# Mutating a minibinder against acylneuraminate cytidylyltransferase

Target, acylneuraminate cytidylyltransferase: MIVAILQARMSSTRLPGKVLMPIVRQPMIVRQIERVARARKIDKLVVATSDGREDDAIEKAVLREGIAVFRGSLYDVQERFLGALDAHPAEHLVRLTADCPLADPDLIDATIDLCLSSGADYANNVAEGRAWPKGTDVEVMRVSALREAAKVASPEAREHVTWDLRTQPERWRQVFLACHPDQGAVRWTVDRPDDYAFVAAVYDALYPKNRAFTSDDVRAFVRDRPDLQEYGGDRRV

Starting binder: MSDSDSDDSVEVLDITIRDPNGQRRRLDLRLRFHGRRRVTVEVLDSSMSEEEAERIVERLREAFRRRR

A model of the two together, with the target as the first chain:
């Protein structure tokens, strides 16, 4: 049983309410859910949001898509994840954040398969020569390892759920997926208004033609659009 | 010489396993995508057992099989 948990909250310093901002007439989080659902190795997707009133709107949007919602602490994100896993038991967890509307389902599946086939406690596509665009980050972990780490959690793990699994290589078998050439400076995540505008432009061009457009389609599109290649001062291809 | 298949593309993957004892095992792969459904995988370098490498290669070939 592999459960993906997508953490989401309305509060954002640089772009308030970003997870519900429209991308081709639907909330950004809904577009990300569609992409994540194309991953073949996820048995269940759960959106984990806060129990605060402002996050009621996230719950409404997600439930309309038939996706399970868990509500918990706004600030103790690790506690929220553990609560969601209590309600949705799993052997492996995929951790996702709701600022990645260009999430790559093939990278999700590859990172899952790498974690399983290596017997790792923790896997990601970021550390040890990270080379994938920001906004395609994937973390996969054994749930028993996360629960064990949480018994004596570092203070940083409250917000950064996987902190101990990532920073304590002497306790955990870790596996990392990188590629060449290095695309790690490419930015597809959404934190600022220019990020949102970039992603909206990609979706406006690609989504009507193929709802299942790939990361390669994004790269090809941006390579043919000089106005988008460094949009907002960030490398986009 | 193969047919002129302009859909072929190449991706190089670098996989690192870090064990609690401080050992690192590496697997470097070249993936060739032949059209929509076929991917071939070449091991460029490995510090893993043949069995472990084959298991990972099989899983990753499936994960990257479809790009469109």
């Amino acid at each position: 049983m592999i459960v993906a948990i997508l953490q989401a909250r309305m509060s954002s310093t640089r772009l308030p309410g970003k997870v519900l901002m429209p991308i081709v007439r639907q909330p950004m989080i809904v577009r990300q859910i569609e992409r994540v659902a194309r991953a073949r190795k996820i048995d269940k997707l759960v959106v984990a949001t806060s129990d605060g009133r402002e996050d009621d709107a996230i719950e409404k949007a997600v439930l309309r898509e038939g996706i399970a919602v868990f509500r918990g602490s706004l600030y103790d994100v690790q506690e929220r994840f553990l609560g969601a896993l209590d309600a949705h038991p799993a052997e492996h967890l995929v951790r996702l954040t709701a600022d990645c509307p260009l999430a790559d389902p093939d990278l999700i599946d590859a990172t899952i398969d790498l974690c399983l086939s290596s017997g790792a406690d923790y896997a990601n596509n970021v550390a040890e020569g990270r080379a994938w665009p920001k906004g395609t980050d994937v973390e996969v972990m054994r749930v028993s390892a996360l629960r064990e780490a949480a018994k004596v959690a570092s203070p940083e793990a409250r917000e950064h759920v996987t902190w101990d699994l990532r920073t304590q290589p002497e306790r955990w078998r870790q596996v990392f997926l990188a590629c060449h050439p290095d695309q790690g400076a490419v930015r597809w995540t959404v934190d600022r208004p220019d990020d949102y505008a970039f992603v909206a432009a990609v979706y406006d061009a690609l989504y009507p033609k193929n709802r299942a457009f790939t990361s390669d389609d994004v790269r090809a599109f941006v390579r043919d659009r000089p106005d988008l290649q460094e949009y907002g001062g960030d490398r986009r291809v | 010489m193969s047919d002129s298949d302009s859909d072929d593309s190449v991706e190089v993957l670098d996989i690192t396993i870090r064990d609690p004892n401080g050992q690192r095992r590496r697997l470097d792969l070249r993936l060739r995508f032949h059209g929509r459904r076929r991917v071939t995988v070449e091991v460029l370098d490995s510090s893993m057992s043949e069995e472990e490498a084959e298991r990972i290669v099989e899983r990753l070939r499936e994960a990257f099989r479809r790009r469109r």

All structures and binding outcomes here are computed predictions, not measurements.

## L13Q + R65K

What do L13Q in the binder's first strand and R65K in its helix do?

Predicted affinity falls sharply against the starting design, which remains the reference. Gln13 touches target Trp132 and Leu177 as leucine did, while Lys65 leaves the vicinity of target Arg40. Glutamine's amide may suit that hydrophobic patch poorly, but neither mutation is tested alone.

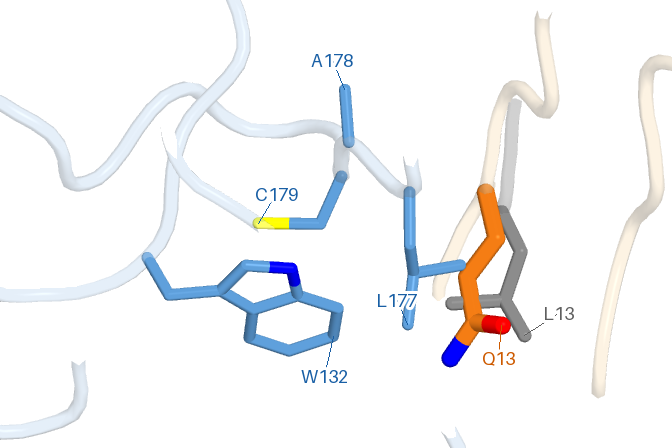
L13Q beside target Trp132 and Leu177, with the old side chain gray, the new one orange and target residues blue. Only one of the repeated predictions is pictured each time, with dashes for its possible hydrogen bonds; only those that persist from model to model count as bonds in the text.

## I17M + D19E + L60P + E62K

How does the binder fare with I17M + D19E in the strand and L60P + E62K in the helix?

It is inferior by the score. Met17 loses isoleucine's contact with target Arg173, though Glu19 keeps the salt bridge there. Pro60 meets target Asp113 and Leu114 instead of Ala110, and position 62 loses its backbone hydrogen bond to target Arg40. Proline may also distort the helix.

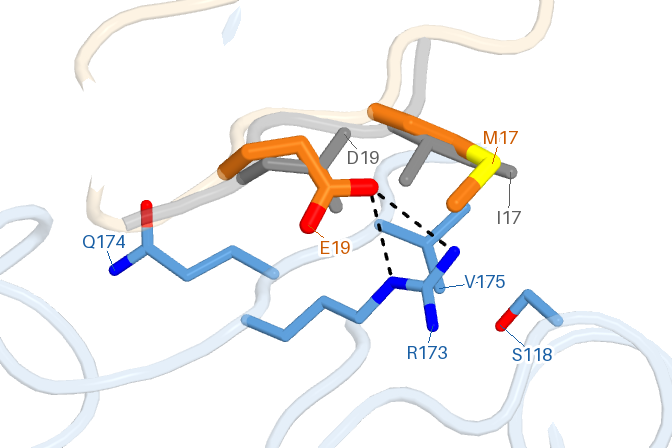
I17M + D19E near target Ser118, Arg173 and Val175.

## L13N + D14E + A63I + F64W

What happens when L13N + D14E in the strand join A63I + F64W in the helix?

Predicted affinity rises, and all four mutations enter the reference. Ile63 keeps alanine's contacts with target Asp109 and Ala110 and adds Lys41, Asp106 and Asp113. Trp64 extends beyond target Leu107 and Ala110 to Asp106 and Trp132. Glu14 retains the backbone hydrogen bond to target Ala178 and gains a hydrogen bond to His180.

Asn13 touches target Leu177 but no longer Trp132, so leucine is not essential here. Broader coverage by the larger side chains plausibly explains the gain, though no single mutation can be credited.

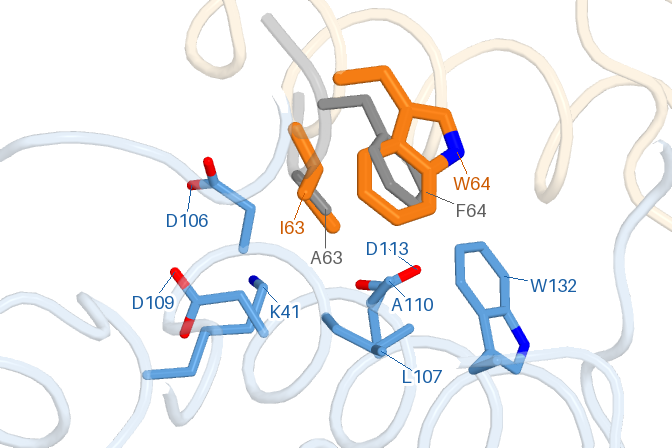
A63I + F64W among target Lys41, Asp106, Leu107, Ala110 and Trp132.

## E11D + R66I

Does shortening a strand acid with E11D and removing a helix charge with R66I matter?

Yes, predicted affinity falls. Ile66 still rests against target Arg40 but cannot make arginine's salt bridges to Asp106 and Asp109. Asp11 gives up target Cys179 and only grazes His180. Either loss could contribute.

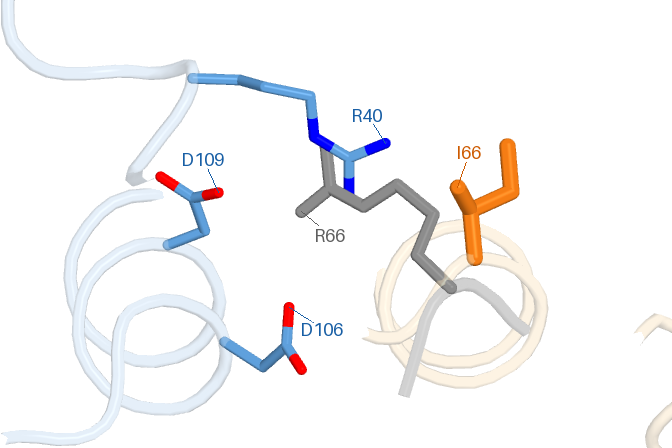
R66I beside target Arg40, Asp106 and Asp109.

## V12K + R24Y + R59H + I63M

What comes of V12K + R24Y in the strands with R59H + I63M in the helix?

The variant is far inferior by the score, with no reliable placement on the target. In the reference, Arg24 and Arg59 form salt bridges with target Glu128 and Asp113, which tyrosine and mostly neutral histidine are unlikely to replace. The packing of Val12 on target His180 and Ile63 around target Ala110 may also suffer.

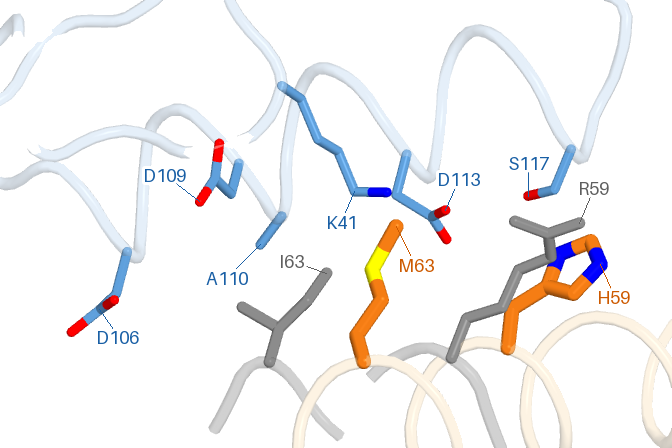
I63M + R59H laid onto the reference pose, near target Lys41, Ala110 and Asp113.

## T16V + P20H

What about T16V in the strand and P20H in the following loop?

Predicted affinity falls steeply, and the bound arrangement becomes uncertain. Thr16 bonds to target Phe176 through its backbone, which valine could also do. Pro20 nestles against target Arg171, Trp172 and Arg173, so losing its rigid ring may unsettle the turn.

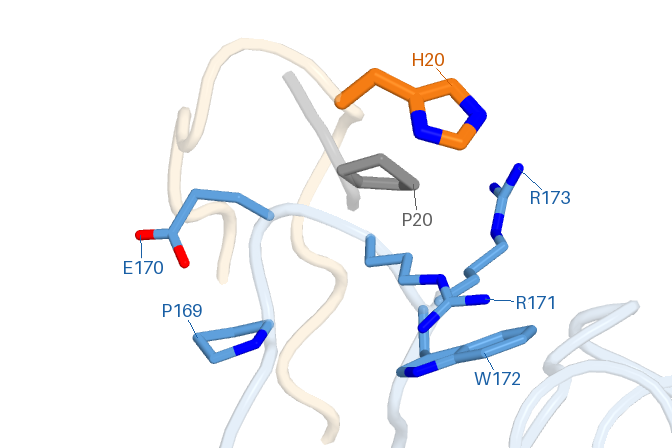
P20H beside target Pro169 through Arg173.

## D19Y + R68Y

How do two tyrosines, D19Y at the strand's end and R68Y at the binder's tail, perform?

The design is superior by the score, and both mutations join the reference. Tyr19 trades a salt bridge with target Arg173 for packing against it, a common role for aromatic rings beside arginine. Tyr68 keeps the contact with target Asp216 and adds a hydrogen bond. Binder Arg67 now touches target Asp106, and binder Arg25 no longer sits near the like charge of Arg173. Either tyrosine, or both, may be responsible.

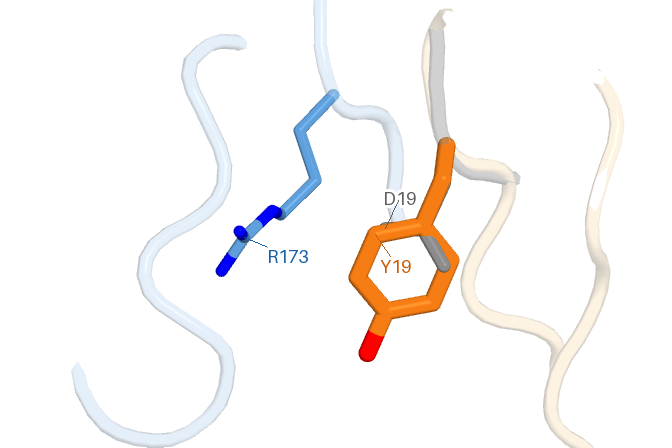
D19Y beside target Arg173.

## E14P + R18H + Y19F + Y68F

What follows from E14P + R18H + Y19F along the strand, plus Y68F at the tail?

A large fall in predicted affinity follows, without a dependable model of the complex. Proline lacks an amide hydrogen and may break position 14's backbone pairing with target Ala178. His18 probably forfeits arginine's salt bridge to target Glu128. Phe19 could still lie against target Arg173, but Phe68 has no hydroxyl to offer target Asp216.

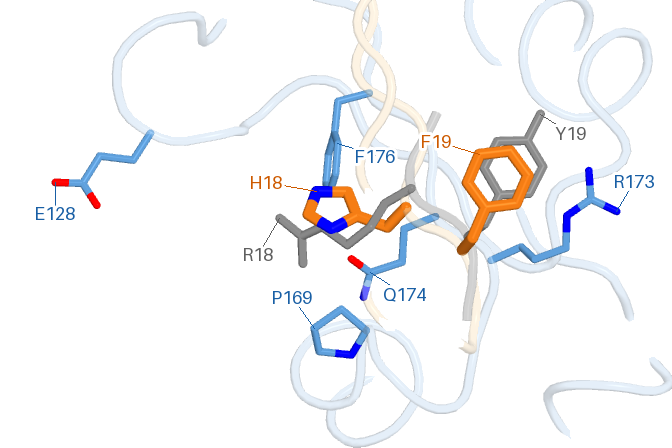
R18H + Y19F near target Glu128, Pro169, Arg173 and Phe176.

## R37E + R67V

What if two arginines are replaced, by R37E in a loop and R67V in the helix?

The result is much inferior by the score, and its position on the target is unresolved. Glu37 would seem a better neighbor for target Arg40 than arginine. Val67, however, cannot keep the salt bridge to target Asp216, which may outweigh any relief.

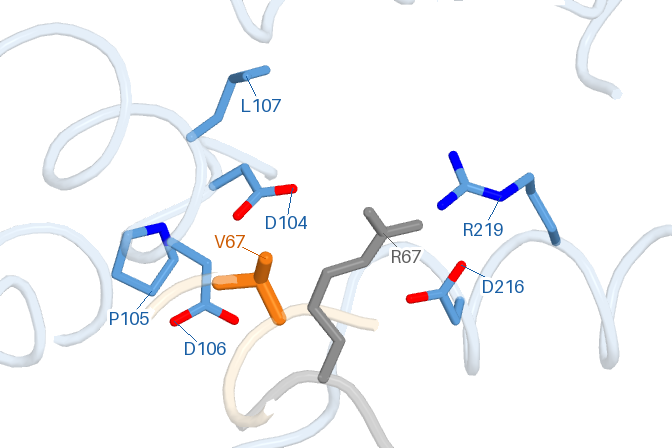
R67V laid onto the reference pose, near target Asp106, Asp216 and Arg219.

## V10I + E11D

How does the conservative pair V10I + E11D, early in the strand, compare?

Predicted affinity falls a long way. Val10 only brushes target Pro181, whereas Ile10 reaches Trp132, Cys179 and Gln183. Asp11 exchanges packing on target Trp132 and Cys179 for a backbone hydrogen bond with His180. Binder Glu14 loses its bond to His180, and binder Arg24 its bridge to target Glu128, although new salt bridges form to target Arg130 and Asp106. These mixed changes do not explain so large a fall.

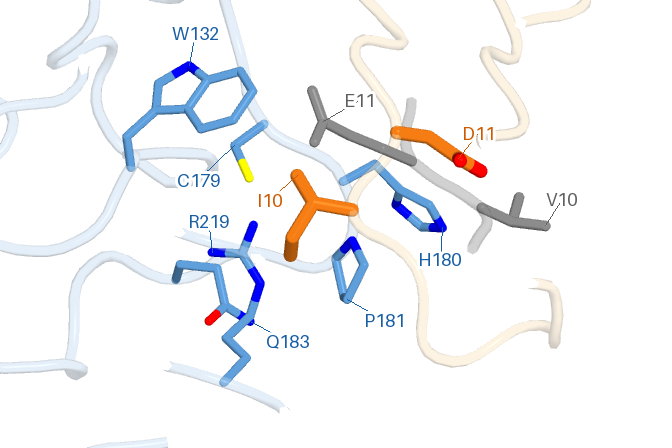
V10I + E11D near target Trp132, Cys179 and His180, with the old binder laid onto the new pose.

## E11A + I56G

What does trimming side chains with E11A + I56G do?

It leaves the design far inferior by the score, with no trustworthy pose. Alanine probably loses Glu11's reach to target Trp132 and Cys179. Ile56 only skims target Leu114 and Ser117, so any cost of glycine may lie in loosening the binder's helix.

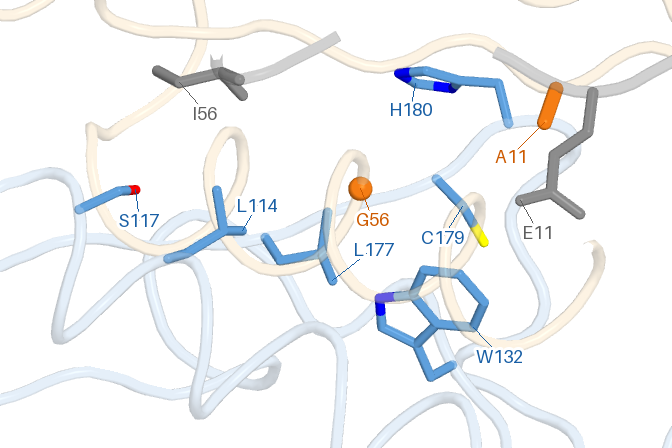
E11A + I56G laid onto the reference pose, near target Leu114, Ser117, Trp132 and Cys179.

## I56D + R59K + R66K + Y68M

Where do I56D + R59K + R66K in the helix and Y68M at the tail lead?

Predicted affinity falls heavily, and the new contacts cannot be assigned. The lysines preserve charge but may not reproduce the bridges from Arg59 to target Asp113 and from Arg66 to target Asp106 and Asp109. Met68 lacks tyrosine's hydroxyl for target Asp216, and Asp56, like glycine, may destabilize the helix.

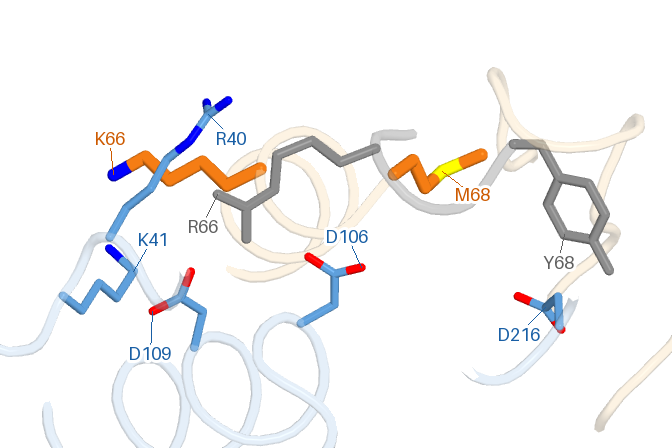
R66K + Y68M laid onto the reference pose, near target Asp106, Asp109 and Asp216.

## E11L + Y19P + I63W + R67W

How do E11L + Y19P in the strand combine with I63W + R67W in the helix?

By the score they are greatly inferior, and no clear binding mode emerges. Trp63 may be too bulky for isoleucine's site around target Ala110, while Trp67 removes the charge paired with target Asp216. Pro19 removes the aromatic ring beside target Arg173, and Leu11's effect near target Trp132 is unclear.

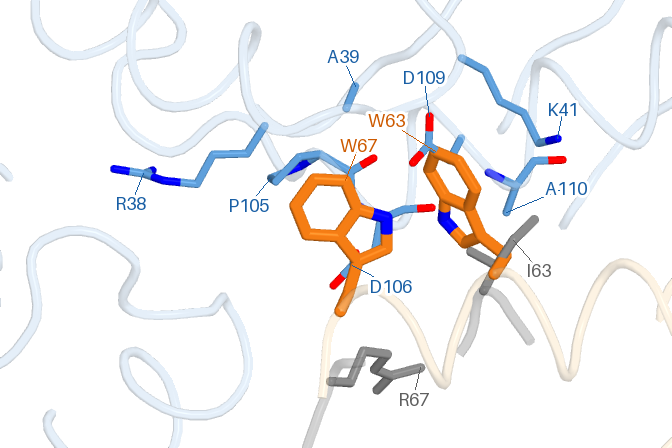
I63W + R67W laid onto the reference pose, near target Lys41, Asp106 and Ala110.

## I15Q + I17T

What happens when I15Q + I17T make the strand's middle more polar?

Predicted affinity falls sharply, leaving the pose in doubt. In the reference, Ile15 lies on target Leu114, and Ile17 on target Ser118, Arg173 and Val175. Polar replacements probably cover this partly hydrophobic surface less well.

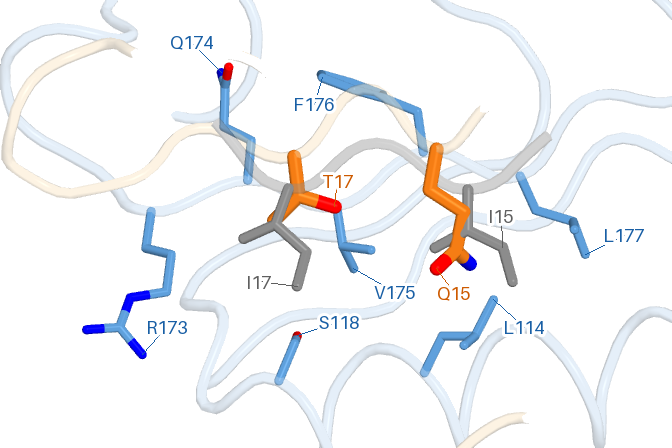
I15Q + I17T laid onto the reference pose, near target Leu114, Ser118 and Val175.

## I17H + W64I

And if I17H adds a ring to the strand while W64I takes one from the helix?

That design is far inferior by the score and cannot be placed reliably. Histidine may fit poorly beside target Val175, and Ile64 is probably too small to span target Leu107, Ala110 and Trp132 as tryptophan does.

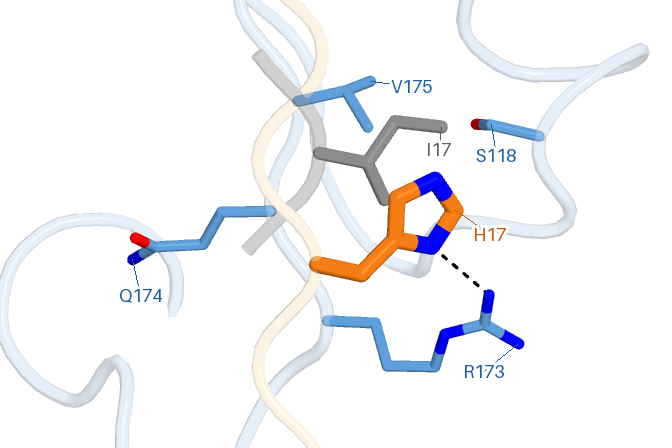
I17H beside target Ser118, Arg173 and Val175.

## E14V + P20V + L60F + Y68S

What is the effect of E14V + P20V + L60F + Y68S, spread across strand, turn, helix and tail?

Predicted affinity falls steeply, with no convincing complex. Val14 cannot make a side-chain hydrogen bond to target His180, and Ser68 may not reach target Asp216. Val20 could loosen the turn against target Glu170 through Arg173, while Phe60 may crowd leucine's place at target Ala110.

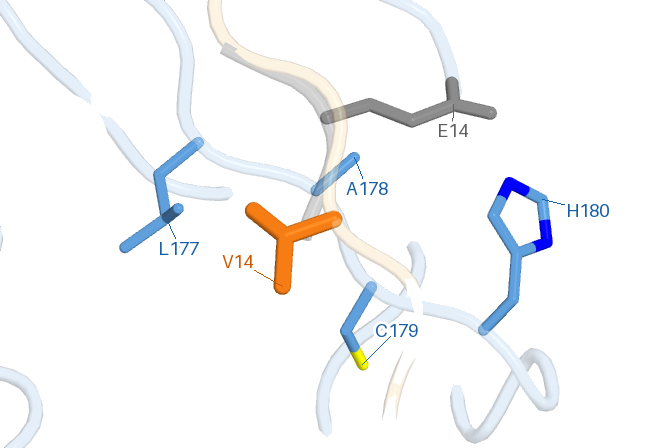
E14V laid onto the reference pose, near target Ala178 and His180.

## The resulting design

The best design by prediction carries L13N + D14E + D19Y + A63I + F64W + R68Y, and its interface is modelled with confidence.

Final binder: MSDSDSDDSVEVNEITIRYPNGQRRRLDLRLRFHGRRRVTVEVLDSSMSEEEAERIVERLREIWRRRY

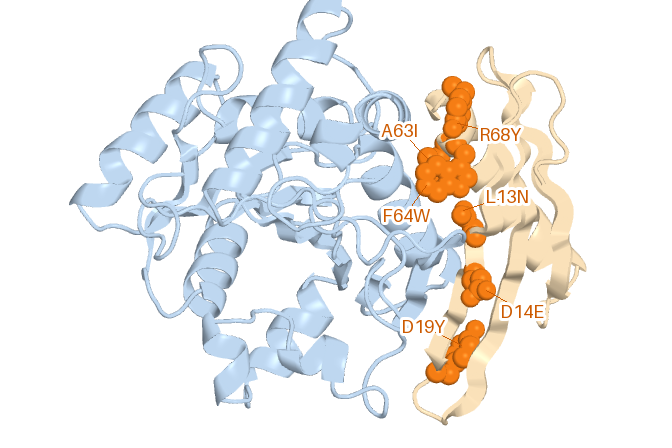
The final complex, with the target pale blue, the binder pale orange and side chains that differ from the start as orange spheres.

## What does this target want from a binder?

The predictions favor a strand whose positions 12, 14, 16 and 18 pair with the backbone of target His180, Ala178, Phe176 and Gln174. Along it, they favor hydrophobic Ile15 and Ile17, long acids at 11 and 14, aromatic Tyr19 and then rigid Pro20, with Arg18 and Arg24 facing target Glu128.

On the helix, they favor branched Ile63 and broad, aromatic Trp64 around target Ala110. Arg59, Arg66 and Arg67 meet the target's aspartates, and Tyr68 hydrogen-bonds to target Asp216.

They disfavor designs that remove those arginines, make binder positions 15 and 17 polar, shorten Glu11, or put proline or glycine into the strand or helix. Because every trial combines mutations, each preference for a single position remains an inference.